# Designing a minibinder against S-adenosylmethionine decarboxylase proenzyme

Target sequence: MTQQHKHLIVRADIGWCPQEEDLNKISDWIRSLIKKIDMKLLAGPYTTYVNEKDNKGMTSVAIIETSHIALHIWDEVSPGLMQLDVYSCANFNPPDVFDKINALFQTIKMEYKFLDREKELVEVKV

Starting binder sequence: GSEEDVERLIDAIEDFAEDMRYVIDNLEDFKRRGGTAEQFRNVARSAERLTERYREKFAELLKKLQ

This is the structural model for those sequences.
């Protein structure tokens, strides 16, 4: 296995924002994403609904083998705002991540950066 | 080998089914709560994007089995 230093950063406008009752659904979705990109879950996912005015929304973070996934959603704006970080020391295919996002969140608009961080911060084509 | 390629196809089919389950869940939610035409179109677009994505994956895998 070649050591990787790849970081996928996704920003999306979403039509479906999870609410507090959806904690398990989001945790399961994170596990499904990790399985899809063939990674090993080491800790978490740790999922919580932030219920603070002007900052309400779902947050979930997971530690994967020498890496992490972090999801943050702001549901007080319309459409909702989703931020997703996938940082991995193993190879993965960004379209697989896009597929998982598109499956759950009713994606309206999506943009991303895919970075190689081994020597510098360099944007890499998908 | 060819056994690995069949296993990859099985995995892709399972992934497609799982992703479409999320789409179905969204549609069931519309049945319960109602929704706008725009909301329905967003879910339909998600299903369309996923279907095209997996069509490409299946086509690629089928070439490897030939």

The 66-residue binder presents two helices to the proenzyme. The site comprises two helical stretches of the target, Lys25 to Lys36 and Pro95 to Leu104, with neighboring loops and the strand residue Ile108. Every verdict on binding here comes from a calculation, as does every structure, and none is measured. Each variant is compared with the baseline, the best design so far, and only an improvement is carried forward. Substitutions always refer to the binder.

1. What follows from combining Asp25Pro, Arg49Lys and Arg53Leu? The variant badly underperforms in silico, and no reliable pose emerges. In the baseline, binder Arg49 hydrogen-bonds to the backbone of target Thr107, and Arg53 forms salt bridges with target Asp96 and Asp99. Position 25 only grazes the target, but proline lacks a backbone NH and may disrupt the first helix. The three effects cannot be separated.

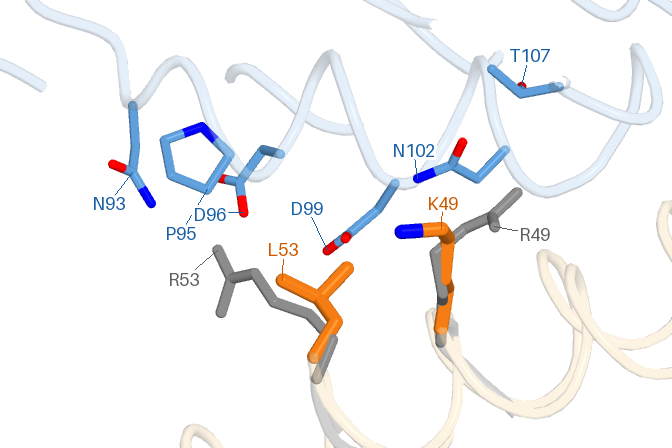
Arg53Leu and Arg49Lys, overlaid on the earlier pose near target Asp96, Asp99 and Thr107, with old side chains gray, new ones orange and target residues blue. Dashes in these pictures mark polar contacts in a single prediction; the text follows the consensus of the predictions, so the two can differ.

2. How do Asp15Asn, Tyr22Asp and Lys57Glu fare together? They are predicted to bind worse, with an uncertain placement. Binder Asp15 originally rests against target Lys36, Tyr22 against Trp29, Ala103 and Leu104, and Lys57 pairs with Asp96 and Asp99. Replacing an aromatic ring with a charge in a nonpolar patch could hurt, as could pointing glutamate at two aspartates.

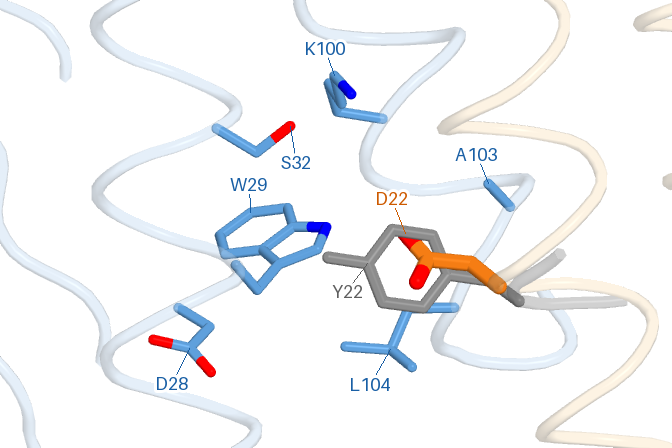
Tyr22Asp beside target Trp29, Ala103 and Leu104.

3. What does Arg53Ser do alone? Predicted binding is about unchanged. The salt bridges to target Asp96 and Asp99 give way to a serine hydrogen bond with target Lys36, and the pose shifts. Binder Glu18 loses its bridge to target Lys100, while Asp15 gains one to Lys35. The rearrangement may offset the missing arginine, and the baseline stays.

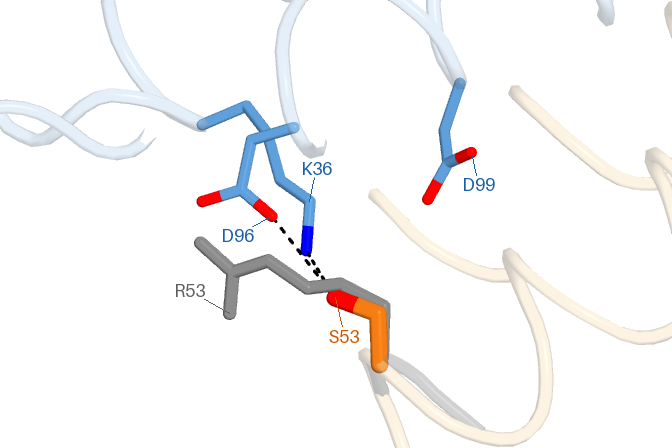
Arg53Ser near target Lys36, Asp96 and Asp99, with the old binder laid onto the new pose.

4. What about Tyr22Lys, Val43Gln and Arg53Trp? This is a much poorer predicted binder, without a dependable pose. The set removes the ring lying against target Trp29, lengthens the side chain touching target Gln106, and puts a bulky aromatic beside the target's aspartates. Tyr22 has now been replaced in two losing variants, which suggests that it matters, though neither isolates it.

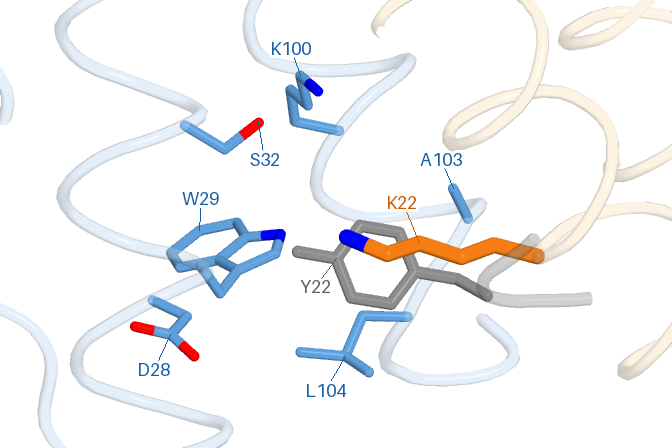
Tyr22Lys with target Trp29, Ala103 and Leu104.

5. Where do Phe30Thr, Glu38Arg and Asn42Ala lead? The variant outperforms the baseline in silico by a wide margin. Binder Phe30 and Asn42 make only glancing contact with target Gln106, whereas Thr30 hydrogen-bonds to it and Ala42 sits against it. Arg38 just reaches target Ile108, where Glu38 has no lasting contact. Binder Tyr22 also gains hydrogen bonds to the backbone of target Asp28 and Trp29, while leaving Leu104. Smaller side chains may fit more closely around Gln106, but the credit belongs to the set. All three enter the new baseline.

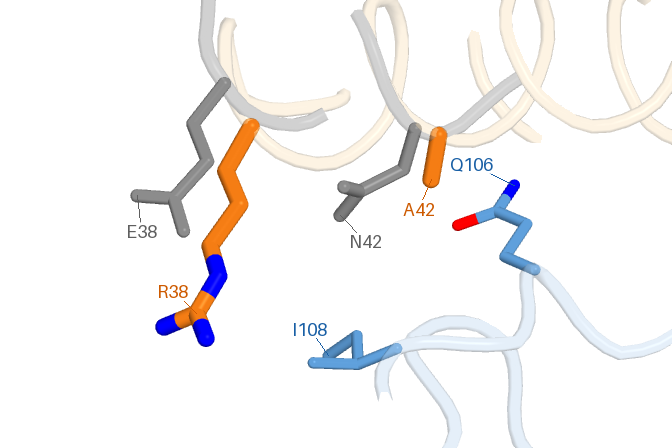
Asn42Ala and Glu38Arg next to target Gln106 and Ile108.

6. What is the effect of Asp19Phe, in the first helix? It is expected to reduce affinity sharply. Binder Asp19 forms salt bridges with target Lys36 and Lys100 and touches Ala103. Phenylalanine keeps only the Ala103 contact, and binder Tyr22 loses its new hydrogen bonds. Although the substitution removes a like-charge approach to target Asp99, this lysine-flanked spot appears to suit a small acid better than a large ring.

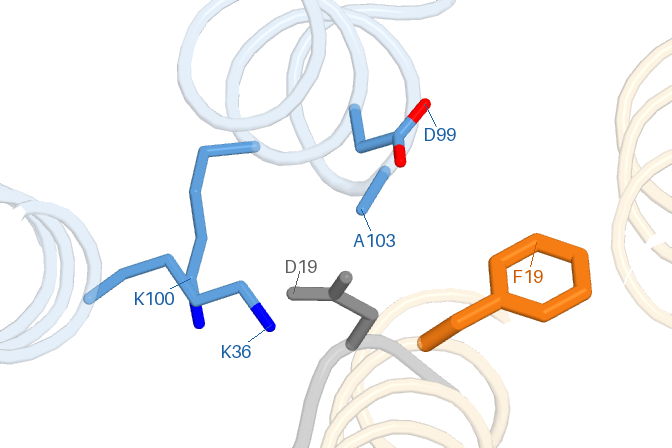
Asp19Phe among target Lys36, Asp99, Lys100 and Ala103.

7. And Leu50Asn, in the second helix? It is computed to be strongly unfavorable. Binder Leu50 lies against target Asp99 and Ala103, whereas asparagine makes no persistent contact. Leucine probably supplies nonpolar packing that a polar amide cannot replace, and it is also the better helix former.

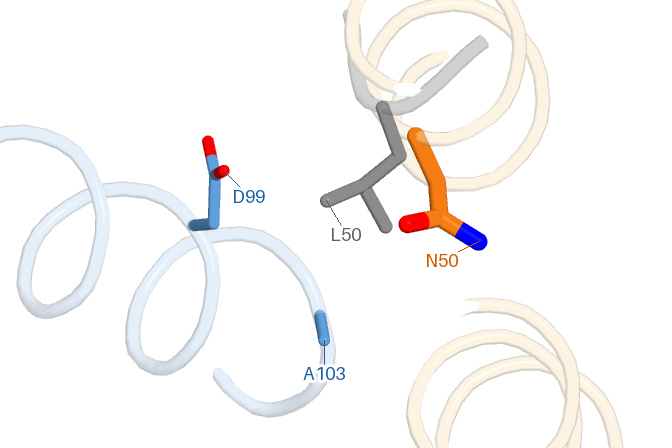
Leu50Asn facing target Asp99 and Ala103.

8. How does the binder respond to Asp19Lys, Asp29Phe and Ser46Met? It is predicted to bind far worse, and its position is unresolved. Lys19 would bring positive charge to the target's Lys36 and Lys100. The other substitutions remove the groups through which binder Asp29 hydrogen-bonds to target Trp16 and Ser46 to the backbone of Asn102. Any of these could contribute.

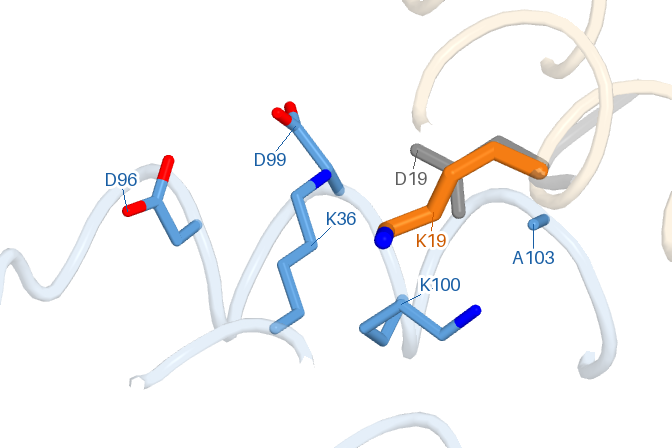
Asp19Lys overlaid on the earlier pose near target Lys36 and Lys100.

9. What comes of Arg38Glu, Gln39Tyr and Arg53Lys? The combination is computed to be highly unfavorable and yields no trustworthy pose. Binder position 38, near target Ile108, returns to its starting residue, and position 53 keeps its charge. Binder Gln39 hydrogen-bonds to the backbone of target Gly15 and touches Gln106 in the baseline, so tyrosine might crowd that corner. Its share of the loss is unknown.

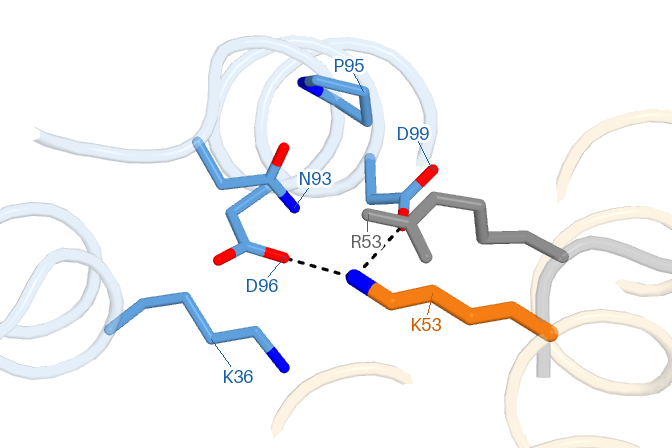
Arg53Lys beside target Pro95, Asp96 and Asp99.

10. What does Arg53Ser do on the current baseline? Again, the variant performs about the same in silico. Binder Arg53 lies against target Pro95 and bridges to Asp96 and Asp99, while serine offers a hydrogen bond to Asp99. The arginine's bridges seem dispensable, perhaps because binder Lys57 pairs with the same acids. The baseline is retained.

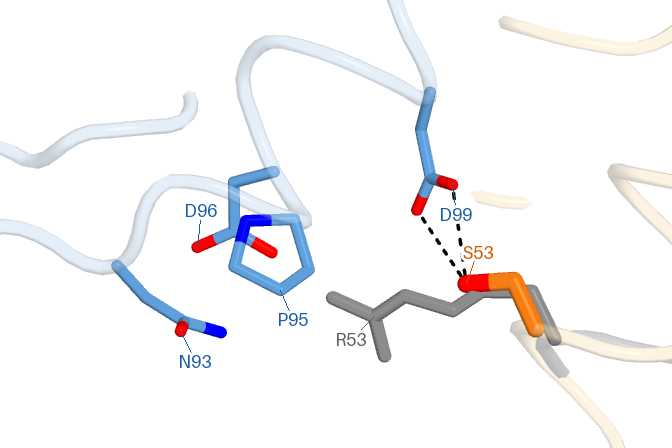
Arg53Ser with target Pro95, Asp96 and Asp99.

11. How does Asp15Asn fare by itself? It is expected to leave affinity essentially as it is. Both side chains rest against target Lys36, so the charge at binder position 15 appears unnecessary. This points to Tyr22Asp, Lys57Glu or both as the likelier cause of the loss in variant 2. The substitution is not kept.

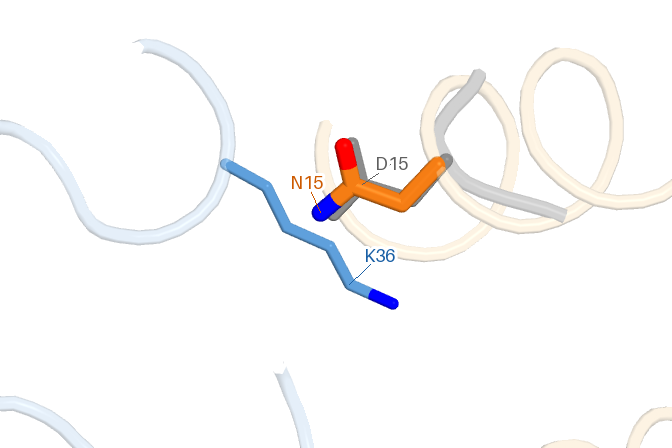
Asp15Asn next to target Lys36.

12. What happens with Val43Ala? It is predicted to bind better. Alanine touches target Gln106 just as valine does, so the contact changes lie elsewhere. Binder Asn26 gains a hydrogen bond to target Lys25 and, through its backbone, one to Gln106, and Tyr22 returns to target Leu104. Binder Asp19 gives up its bridge to target Lys36 but also moves away from Asp99, and Tyr22 loses its bond to Asp28. The smaller, helix-favoring residue may let the binder settle more snugly. Ala43 joins the baseline.

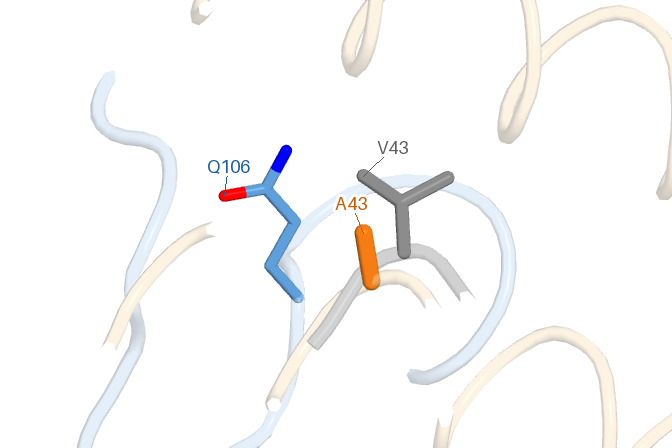
Val43Ala against target Gln106.

13. What results from Glu18Trp, Arg33Trp and Ser46Leu? Affinity is expected to drop steeply, and the model finds no convincing pose. In the baseline, binder Glu18 engages target Ser32 and Lys100, Arg33 bonds to the backbone of Cys17 and touches Gln19, and Ser46 bonds to the backbone of Asn102. Large hydrophobic side chains probably suit these polar partners poorly, though no single substitution can be blamed.

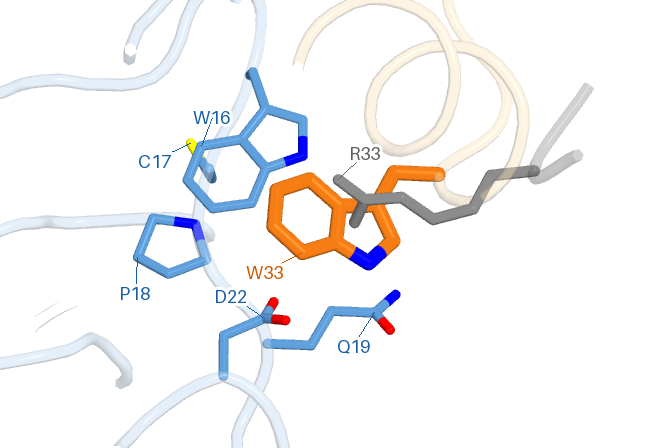
Arg33Trp overlaid on the earlier pose near target Trp16, Cys17 and Gln19.

14. How do Arg49Thr, Glu52Lys and Arg53Ser compare with the baseline? The variant is an equally good predicted binder, or nearly so, and is not adopted. Thr49 loses the hydrogen bond to target Thr107 and only brushes Asn102, while Ser53 bonds to target Asp99. Binder position 52 has no steady target contact with either charge. In this combination, neither arginine appears essential.

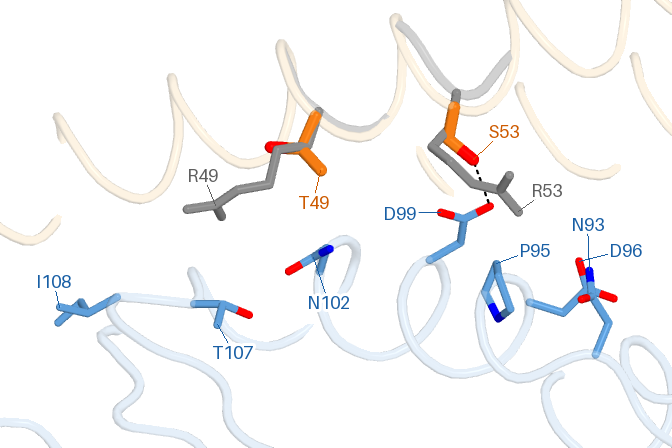
Arg53Ser and Arg49Thr near target Asp96, Asp99, Asn102 and Thr107.

15. What about Glu18Gln, Arg49Lys and Arg53Gln? The variant heavily underperforms in silico. Gln18 hydrogen-bonds to target Lys100, replacing the glutamate's salt bridge and its bond to target Ser32. Lys49 and Gln53 scarcely reach the target, and binder Lys57 loses its bridges to Asp96 and Asp99. Since other replacements of both arginines are tolerated, the cost may come from neutralizing Glu18 or from losing the pairing of Arg53 and Lys57 at once.

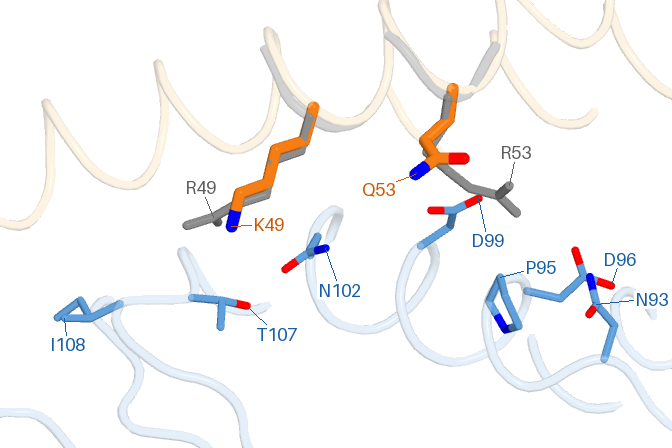
Arg53Gln and Arg49Lys with target Asp96, Asp99, Asn102 and Thr107.

16. What does Arg49Ile do alone? It is computed to be roughly neutral. The hydrogen bond to the backbone of target Thr107 disappears, and isoleucine only skims target Asn102. That bond evidently adds little to the prediction, and the baseline stands.

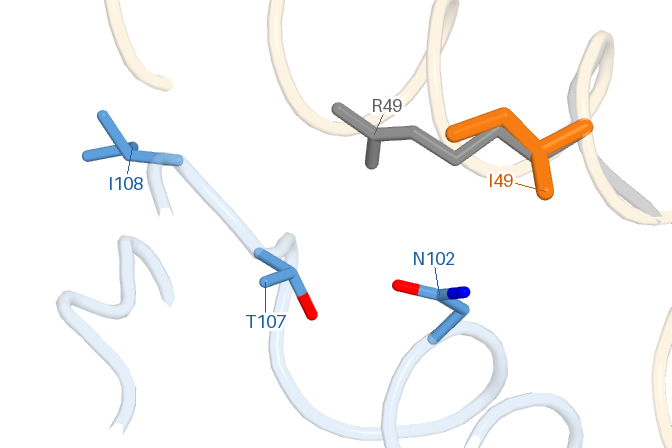
Arg49Ile beside target Asn102, Thr107 and Ile108.

The best design overall is variant 12, carrying Phe30Thr, Glu38Arg, Asn42Ala and Val43Ala. It is predicted to bind far better than the starting design, with a confidently modelled interface.

Final binder sequence: GSEEDVERLIDAIEDFAEDMRYVIDNLEDTKRRGGTARQFRAAARSAERLTERYREKFAELLKKLQ

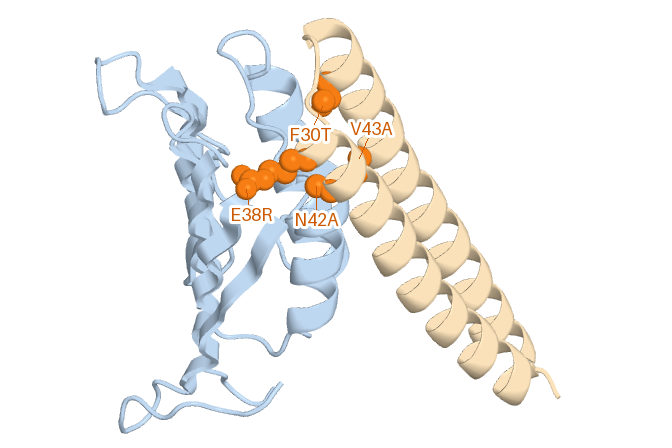
The final complex, with the target pale blue, the binder pale orange and the side chains that differ from the start as orange spheres.

The predictions favor a binder that covers the target's nonpolar patch and matches the charges around it. The clearest support is for nonpolar leucine at binder position 50, against target Ala103 and Asp99, and a small acid at position 19, near target Lys100. Around target Gln106 they favor compact side chains: alanine at 43 and, as a set with Arg38, threonine at 30 and alanine at 42.

Evidence from combined substitutions also supports keeping binder Tyr22 against target Trp29, Ala103 and Leu104, Glu18 opposite Lys100, and Lys57 opposite Asp96 and Asp99. The same caution applies to the hydrogen-bonding residues at binder positions 29, 33, 39 and 46. There is more latitude at 15, 49 and 53, which accept asparagine, isoleucine and serine respectively without a predicted gain.

The predictions disfavor an aromatic ring at binder position 19 and a polar amide at 50. Less directly, they argue against charges in place of Tyr22, charge reversals at 19 or 57, bulky hydrophobic replacements for the polar contacts, and proline within the first helix.